How can an antibody grip a site made largely of loops, where charged side chains sit among prolines, glycines and hydrophobic patches? Polar groups that give up water need new partners, while nonpolar surfaces need a close fit. The site belongs to an mRNA-degrading endonuclease from Pseudonocardia, the toxin of a MazEF toxin-antitoxin module.

Target: MSEIRRGDIRRYEPVLARPGQSLYRVVVSPDAFNQSASPIVLGLHVVDHDPGGLLAVQTGSGGWALIPSIEGVHKRRLGEIVGRLTAEEREAVDRALKAVLDLD

Starting antibody Fv: VH: QVQLQQSGPGLVKPSQTLSLTCGISGDSISSSNVIWNWLRQSPSRGLEWLGRTFYNSQWVNDYAVSMKSRITINPDTSRNQFSLQLNSVTPEDTAVYYCARIKVEQKFTGSTIKIVWGRGTLVTVSS VL: QSVLTQPPSASGTPGQRVTISCSGSSSYSALMTINWYQQVPGKPPKLLIYYNKRRASGVSDRFSGSKSGTSASLAISGLQSEDEADYYCEAQDEFLHRTVFGGGTKLTVL

This is the structural model for those sequences.
Amino acid sequence: MSEIRRGDIRRYEPVLARPGQSLYRVVVSPDAFNQSASPIVLGLHVVDHDPGGLLAVQTGSGGWALIPSIEGVHKRRLGEIVGRLTAEEREAVDRALKAVLDLD
Amino acid sequence: QVQLQQSGPGLVKPSQTLSLTCGISGDSISSSNVIWNWLRQSPSRGLEWLGRTFYNSQWVNDYAVSMKSRITINPDTSRNQFSLQLNSVTPEDTAVYYCARIKVEQKFTGSTIKIVWGRGTLVTVSS
Amino acid sequence: QSVLTQPPSASGTPGQRVTISCSGSSSYSALMTINWYQQVPGKPPKLLIYYNKRRASGVSDRFSGSKSGTSASLAISGLQSEDEADYYCEAQDEFLHRTVFGGGTKLTVL
Repeated sequence: MSEIRRGDIRRYEPVLARPGQSLYRVVVSPDAFNQSASPIVLGLHVVDHDPGGLLAVQTGSGGWALIPSIEGVHKRRLGEIVGRLTAEEREAVDRALKAVLDLD
Repeated sequence: QVQLQQSGPGLVKPSQTLSLTCGISGDSISSSNVIWNWLRQSPSRGLEWLGRTFYNSQWVNDYAVSMKSRITINPDTSRNQFSLQLNSVTPEDTAVYYCARIKVEQKFTGSTIKIVWGRGTLVTVSS
Repeated sequence: QSVLTQPPSASGTPGQRVTISCSGSSSYSALMTINWYQQVPGKPPKLLIYYNKRRASGVSDRFSGSKSGTSASLAISGLQSEDEADYYCEAQDEFLHRTVFGGGTKLTVL
């Protein structure tokens, strides 16, 4: 399995999959953290439909990163890469995360 | 072609348990990516989702918050059916009850949803 | 605990465009998807729109859905007499593993 990097969009294997829930995550934590001994990275759900409004960022790979869905994701649950954020998409995700979390 | 057959009594006395069954033909209750739902509908309350069950390595149940203290949904793999039990009913529980099969095909793009409904069962709660 | 508000009624004349709104509370709307159902009296609901704007198989392109923030809309163009029915929105909850319906809108075709 390839090294986990910021901006990866990867298949996600949940412990208890619920039909209809996203099976994809985009990694948003920095690579120093992603490649540490931590069993967890930070990720967002990637959904296959436009949620409407400013709470999602469309990716060129065809999914939408759902900004409020930020969570810890266990590394062993991440599988193959299905896409990557472009530089522009990563900047959009960063701006949206700052806004949702009220960061400056 | 998937079909759902609902059965159960149409009249239940207050304080008793409402019990309904939904039989499944053309599919297995253990099918992946399928959710088995109970809903109800009354003139005063409209359409309400009550809860669901589905199989993914184990059986999972989700219930509406308002119903959680009174509801049980049980899958029965040997009979290929699932049931609804609603305890301590009152006249406000009078409604048409529906079972429904929701199949979700999750993809990276272009996910789809398909629904098959039972015909509905009117349950009247009255003395 | 209804978190979805629909107008109780709507009306139009044949050939017109009608919209039906569905508004949710702010706290959970970003993570929920909206589906739309049509119900003709005496029958179970029929899925029209899922995932905010995706039409179900066999549904006329006169029906369209949209969502912006906490508000969603079902639009019916070229209104026909058979469109007279009850219409329900439904929000699916990705994180709370629950679903909720709006109160319904009775559409009358004049």

Numbering runs sequentially along each chain. Binder residues carry VH or VL, and unprefixed residues are the target's. Each design is compared with the parent, the best design so far. All structures and binding effects are computed predictions, not measurements.

## Design 1: VH F54P

Should we expect VH F54P to boost binding? No, a large decline is predicted, and the parent stays. In CDR-H2, VH F54 rests against R18 and P19, whereas the proline design cannot be placed reliably on the target. Proline removes the broad aromatic face and restricts the backbone, and either change could matter.

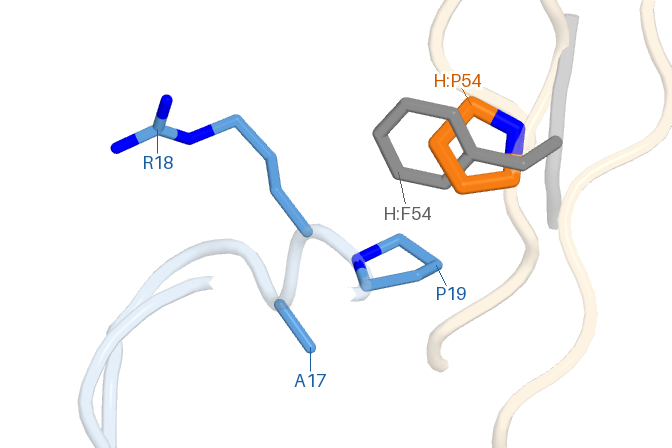
VH F54P near A17, R18 and P19, with the old side chain gray, the new one orange and target residues blue. Each close-up shows one of several predicted models, with close polar atoms joined by dashes; some don't hold up in repeat predictions, and the text doesn't count them.

## Design 2: VL Y51S

Does VL Y51S make the association less stable? Yes, it is predicted to be less stable, so serine is dropped. VL Y51 in CDR-L2 lies against H49. The variant's binding mode is uncertain, but serine is probably too short to replace that ring contact.

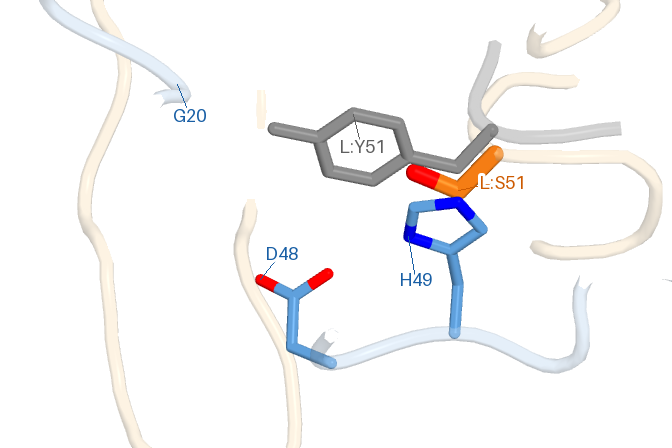
VL Y51S beside G20, D48 and H49.

## Design 3: VL H97D

Does VL H97D retain, exceed or fall short of the parent's binding? It exceeds it in the prediction and becomes the parent. In CDR-L3, histidine touches and hydrogen-bonds to R18, while aspartate only grazes it. Elsewhere, VH N56 takes over contact with L16 from VH Q58, and VL E94 reaches Q21. A negative charge near arginine may help, though the faint direct contact explains little.

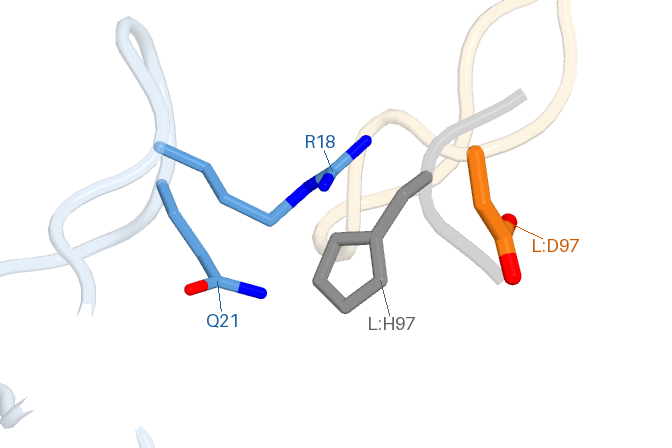
VL H97D with R18 and Q21.

## Design 4: VL D97N

Is VL D97N likely to boost binding? No, expect a steep decline, so aspartate stays. Its light touch on R18 gives way to a complex that cannot be modelled with confidence. Asparagine is similar in size but neutral, suggesting that a small side chain here benefits from negative charge.

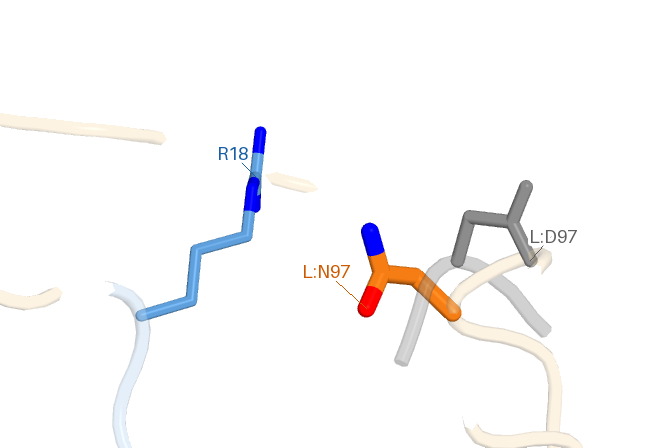
VL D97N beside R18.

## Design 5: VH F54E

Does VH F54E destabilize the association? Yes, the computed association is far less stable, and phenylalanine stays. The ring's contacts with R18 and P19 are replaced by no dependable binding arrangement. Glutamate could in principle pair with arginine, but this position seems to need a flat surface more than an opposite charge.

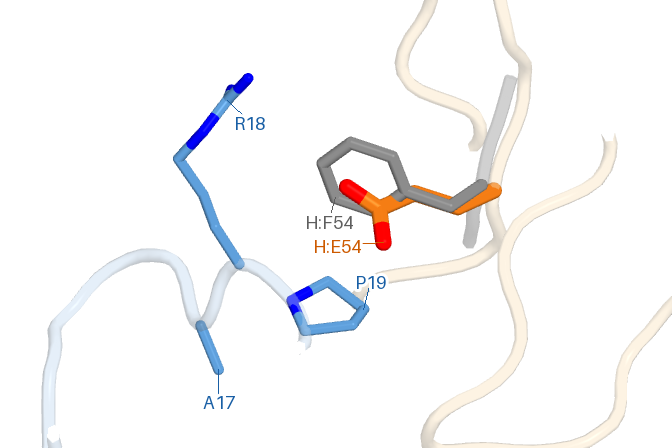
VH F54E, laid onto the parent's pose, with A17, R18 and P19.

## Design 6: VL L31I and VL Y51W

Do VL L31I and VL Y51W together retain, exceed or fall short of the parent's binding? They fall far short in the prediction, and both are dropped. In the parent, VL L31 of CDR-L1 touches L55 and P68, and VL Y51 meets H49. The variant has no reliable placement. Isoleucine branches closer to the backbone and tryptophan is bulkier, so either might spoil the fit, but neither can be blamed alone.

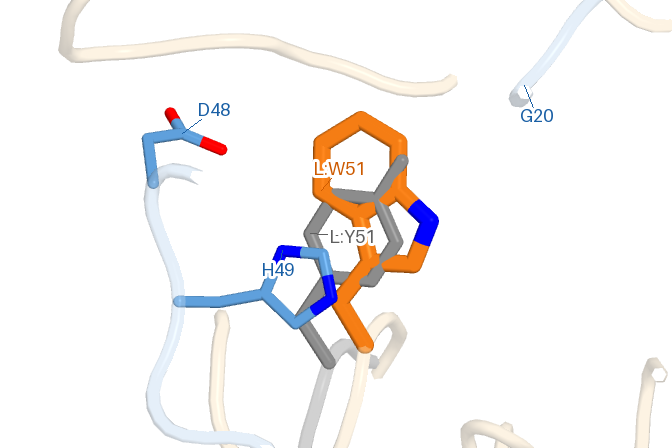
VL Y51W near G20, D48 and H49.

## Design 7: VL E94Y

Should we expect a boost from VL E94Y? Yes, a boost is predicted, and this becomes the parent. The CDR-L3 glutamate already touches Q21, S22, H45 and L66, with hydrogen bonds to H45 and the S22 backbone. Tyrosine keeps those bonds, adds hydrogen bonds with Q21 and reaches V47. Its ring and hydroxyl plausibly suit this partly hydrophobic, partly polar patch. VL F95 also gains P68, although VH contacts with L16, G20 and G62 are lost.

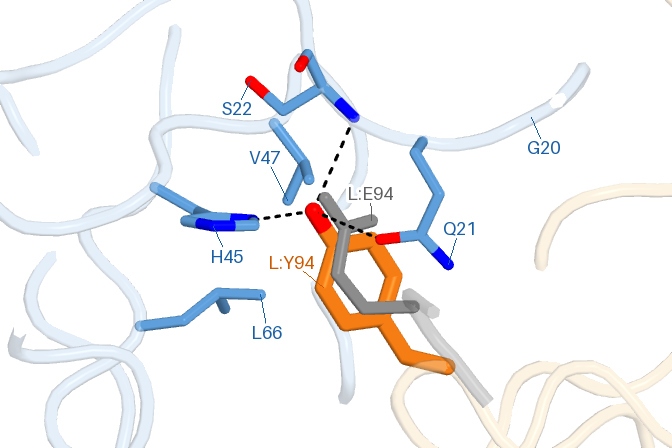
VL E94Y among G20, Q21, S22, H45, V47 and L66.

## Design 8: VH F108Y and VL D97W

Do VH F108Y and VL D97W make the association less stable? No, it is predicted to become more stable, and both are carried forward. In CDR-H3, VH Y108 keeps phenylalanine's contacts with I9, Y24 and V82 and its backbone hydrogen bond to Y24, but loses S61. VL D97, which in this parent forms a salt bridge with R18, gives way to a ring spread across R18, P19 and G20. VL Y94 loses its hydrogen bonds with Q21.

Broad contact may substitute for charge at VL 97, but the gain cannot be assigned to either replacement alone.

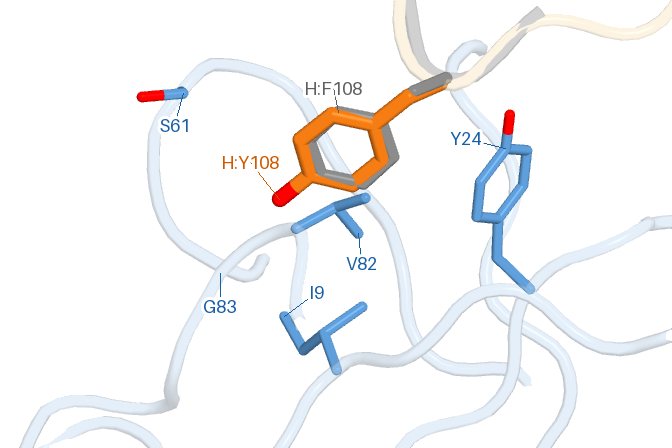
VH F108Y with I9, Y24, S61, V82 and G83.

## Design 9: VH K107N

Does VH K107N match, exceed or fall short of the parent? Its predicted binding falls short, so lysine stays. Both side chains at this CDR-H3 position only brush Y24 and D48, leaving the decline unexplained by contacts. Losing a positive charge near D48 is one possibility.

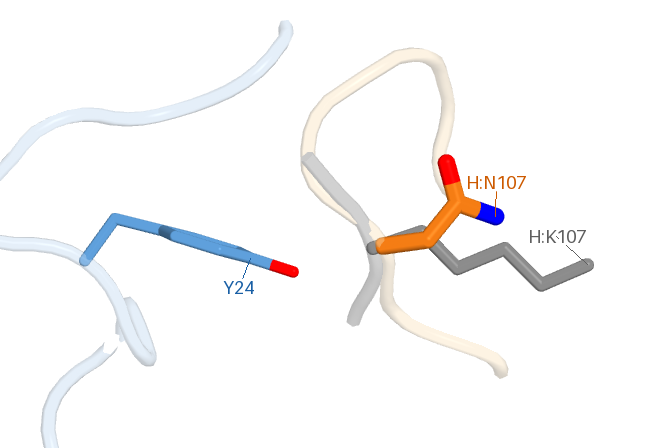
VH K107N near Y24.

## Design 10: VL T33G

Can we expect VL T33G to boost binding? No, a decline is expected, and threonine stays. It skims H49 and P51 from CDR-L1, whereas glycine makes no lasting target contact. So little contact is lost that added loop flexibility may also contribute.

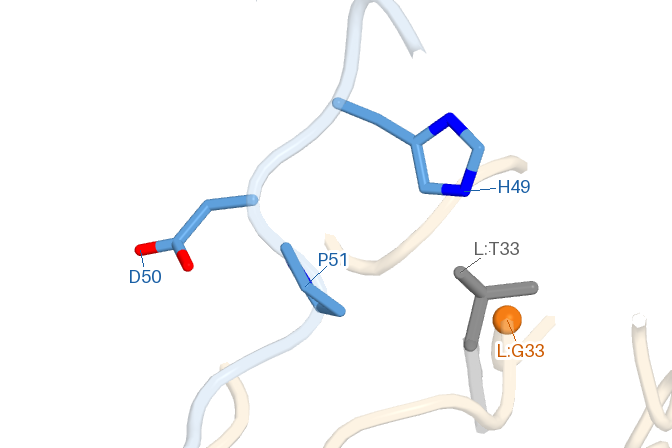
VL T33G beside H49, D50 and P51.

## Design 11: VL S29G

Does VL S29G make the association less stable? No, predicted stability is about the same, and the parent is kept. Neither serine nor glycine at this CDR-L1 position holds a persistent contact with the target, which probably explains the tolerance.

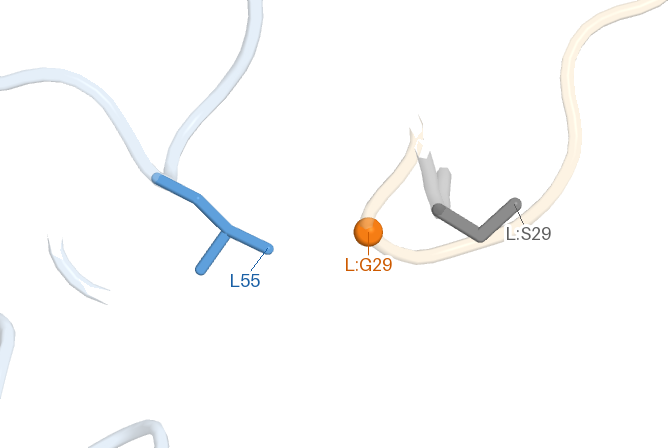
VL S29G with L55.

## Design 12: VL Y94D

Does VL Y94D retain, exceed or fall short of the parent's binding? It is predicted to fall far short, so tyrosine stays. VL Y94 contacts Q21, H45, V47 and L66. It hydrogen-bonds to H45 and the S22 backbone, and through its own backbone to R18. Aspartate sustains none of this, and VL F95 loses P68. New contacts elsewhere, with Q21, G52 and G62, apparently do not compensate. Since the longer glutamate also engages this patch, reach seems a better explanation than charge alone.

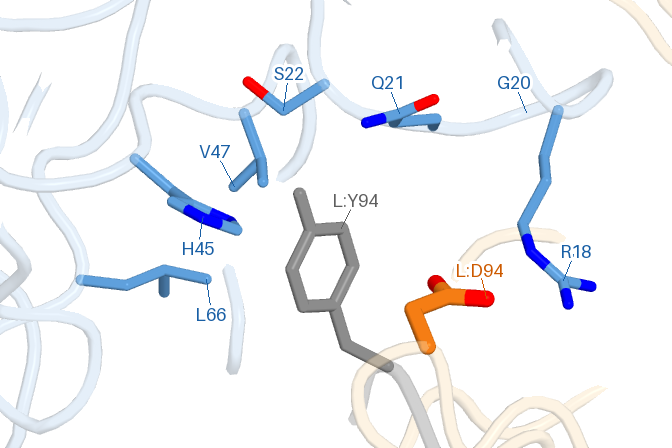
VL Y94D among R18, G20, Q21, S22, H45, V47 and L66.

## Design 13: VH G110R

Should VH G110R boost binding? No, the prediction is a decline, and glycine stays. Both residues hydrogen-bond to D48 through their CDR-H3 backbone, and arginine forms no salt bridge with it. VH Q106 even gains a hydrogen bond to the Q21 backbone, so the contacts do not explain the loss. The loop may favor glycine's conformational freedom.

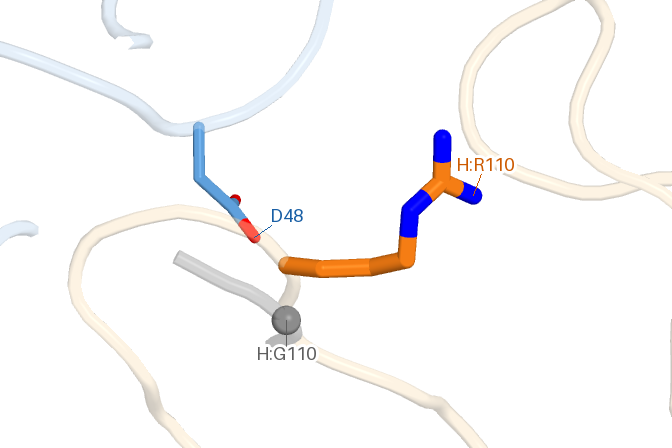
VH G110R beside D48.

## Design 14: VH F54Y

Does VH F54Y weaken the association? No, the computed association becomes more stable, and tyrosine is adopted. Like phenylalanine, it lies against R18 and P19, preserving the aromatic face that proline and glutamate lack. Its hydroxyl makes no identified hydrogen bond to the target, so the source of the extra benefit is unclear.

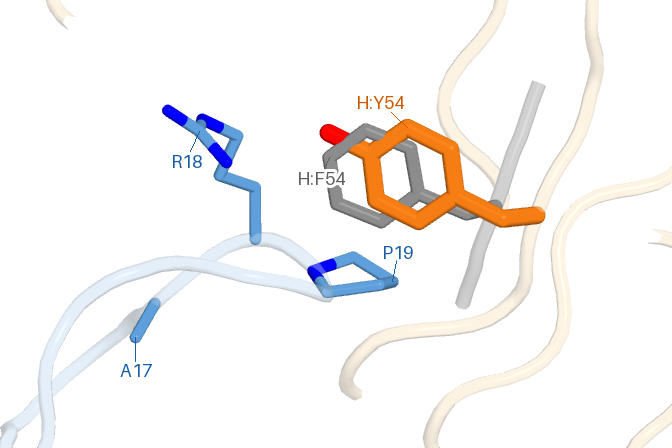
VH F54Y with A17, R18 and P19.

## What this target wants

Design 14 is the best overall, carrying VH F54Y, VH F108Y, VL E94Y and VL H97W (by way of aspartate). Its interface is modelled with confidence, and its predicted binding is far better than that of the starting design.

Final design: VH: QVQLQQSGPGLVKPSQTLSLTCGISGDSISSSNVIWNWLRQSPSRGLEWLGRTYYNSQWVNDYAVSMKSRITINPDTSRNQFSLQLNSVTPEDTAVYYCARIKVEQKYTGSTIKIVWGRGTLVTVSS VL: QSVLTQPPSASGTPGQRVTISCSGSSSYSALMTINWYQQVPGKPPKLLIYYNKRRASGVSDRFSGSKSGTSASLAISGLQSEDEADYYCEAQDYFLWRTVFGGGTKLTVL

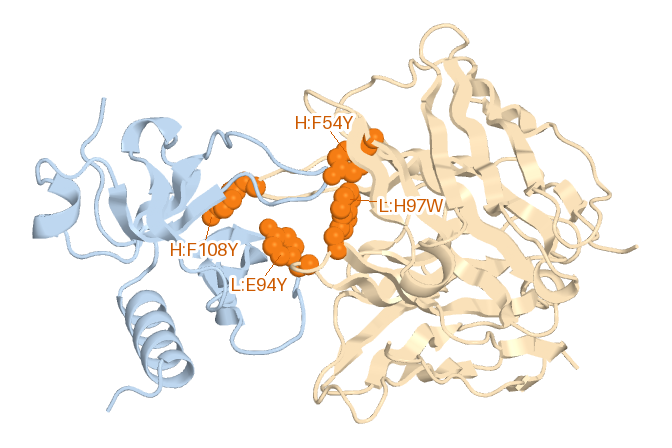
The whole final complex, with the target pale blue, the binder pale orange and side chains that differ from the start as orange spheres.

The predictions favor aromatic side chains around R18 and P19: tyrosine at VH 54 and tryptophan at VL 97, the latter tested only alongside VH F108Y. At VL 94 they favor tyrosine, which reaches V47 and L66 while hydrogen-bonding to H45 and the S22 backbone. Rings also cover I9, Y24 and V82 from VH 108, H49 from VL Y51, and L66, P68 and S69 from VL F95.

Polar contacts complete the modelled interface. D48 is held by the VH G110 backbone, VH S111 and a salt bridge from VL R54, while VH N56, VH Q106 and VL N52 hydrogen-bond to the target's loop backbone.

The predictions discourage proline or glutamate at VH 54, serine at VL 51, the VL L31I and VL Y51W pair, aspartate at VL 94 and asparagine at VL 97. They also favor keeping VH K107, VH G110 and VL T33, despite their modest contacts. An opposite charge placed near R18 or D48 is not by itself enough to improve predicted binding.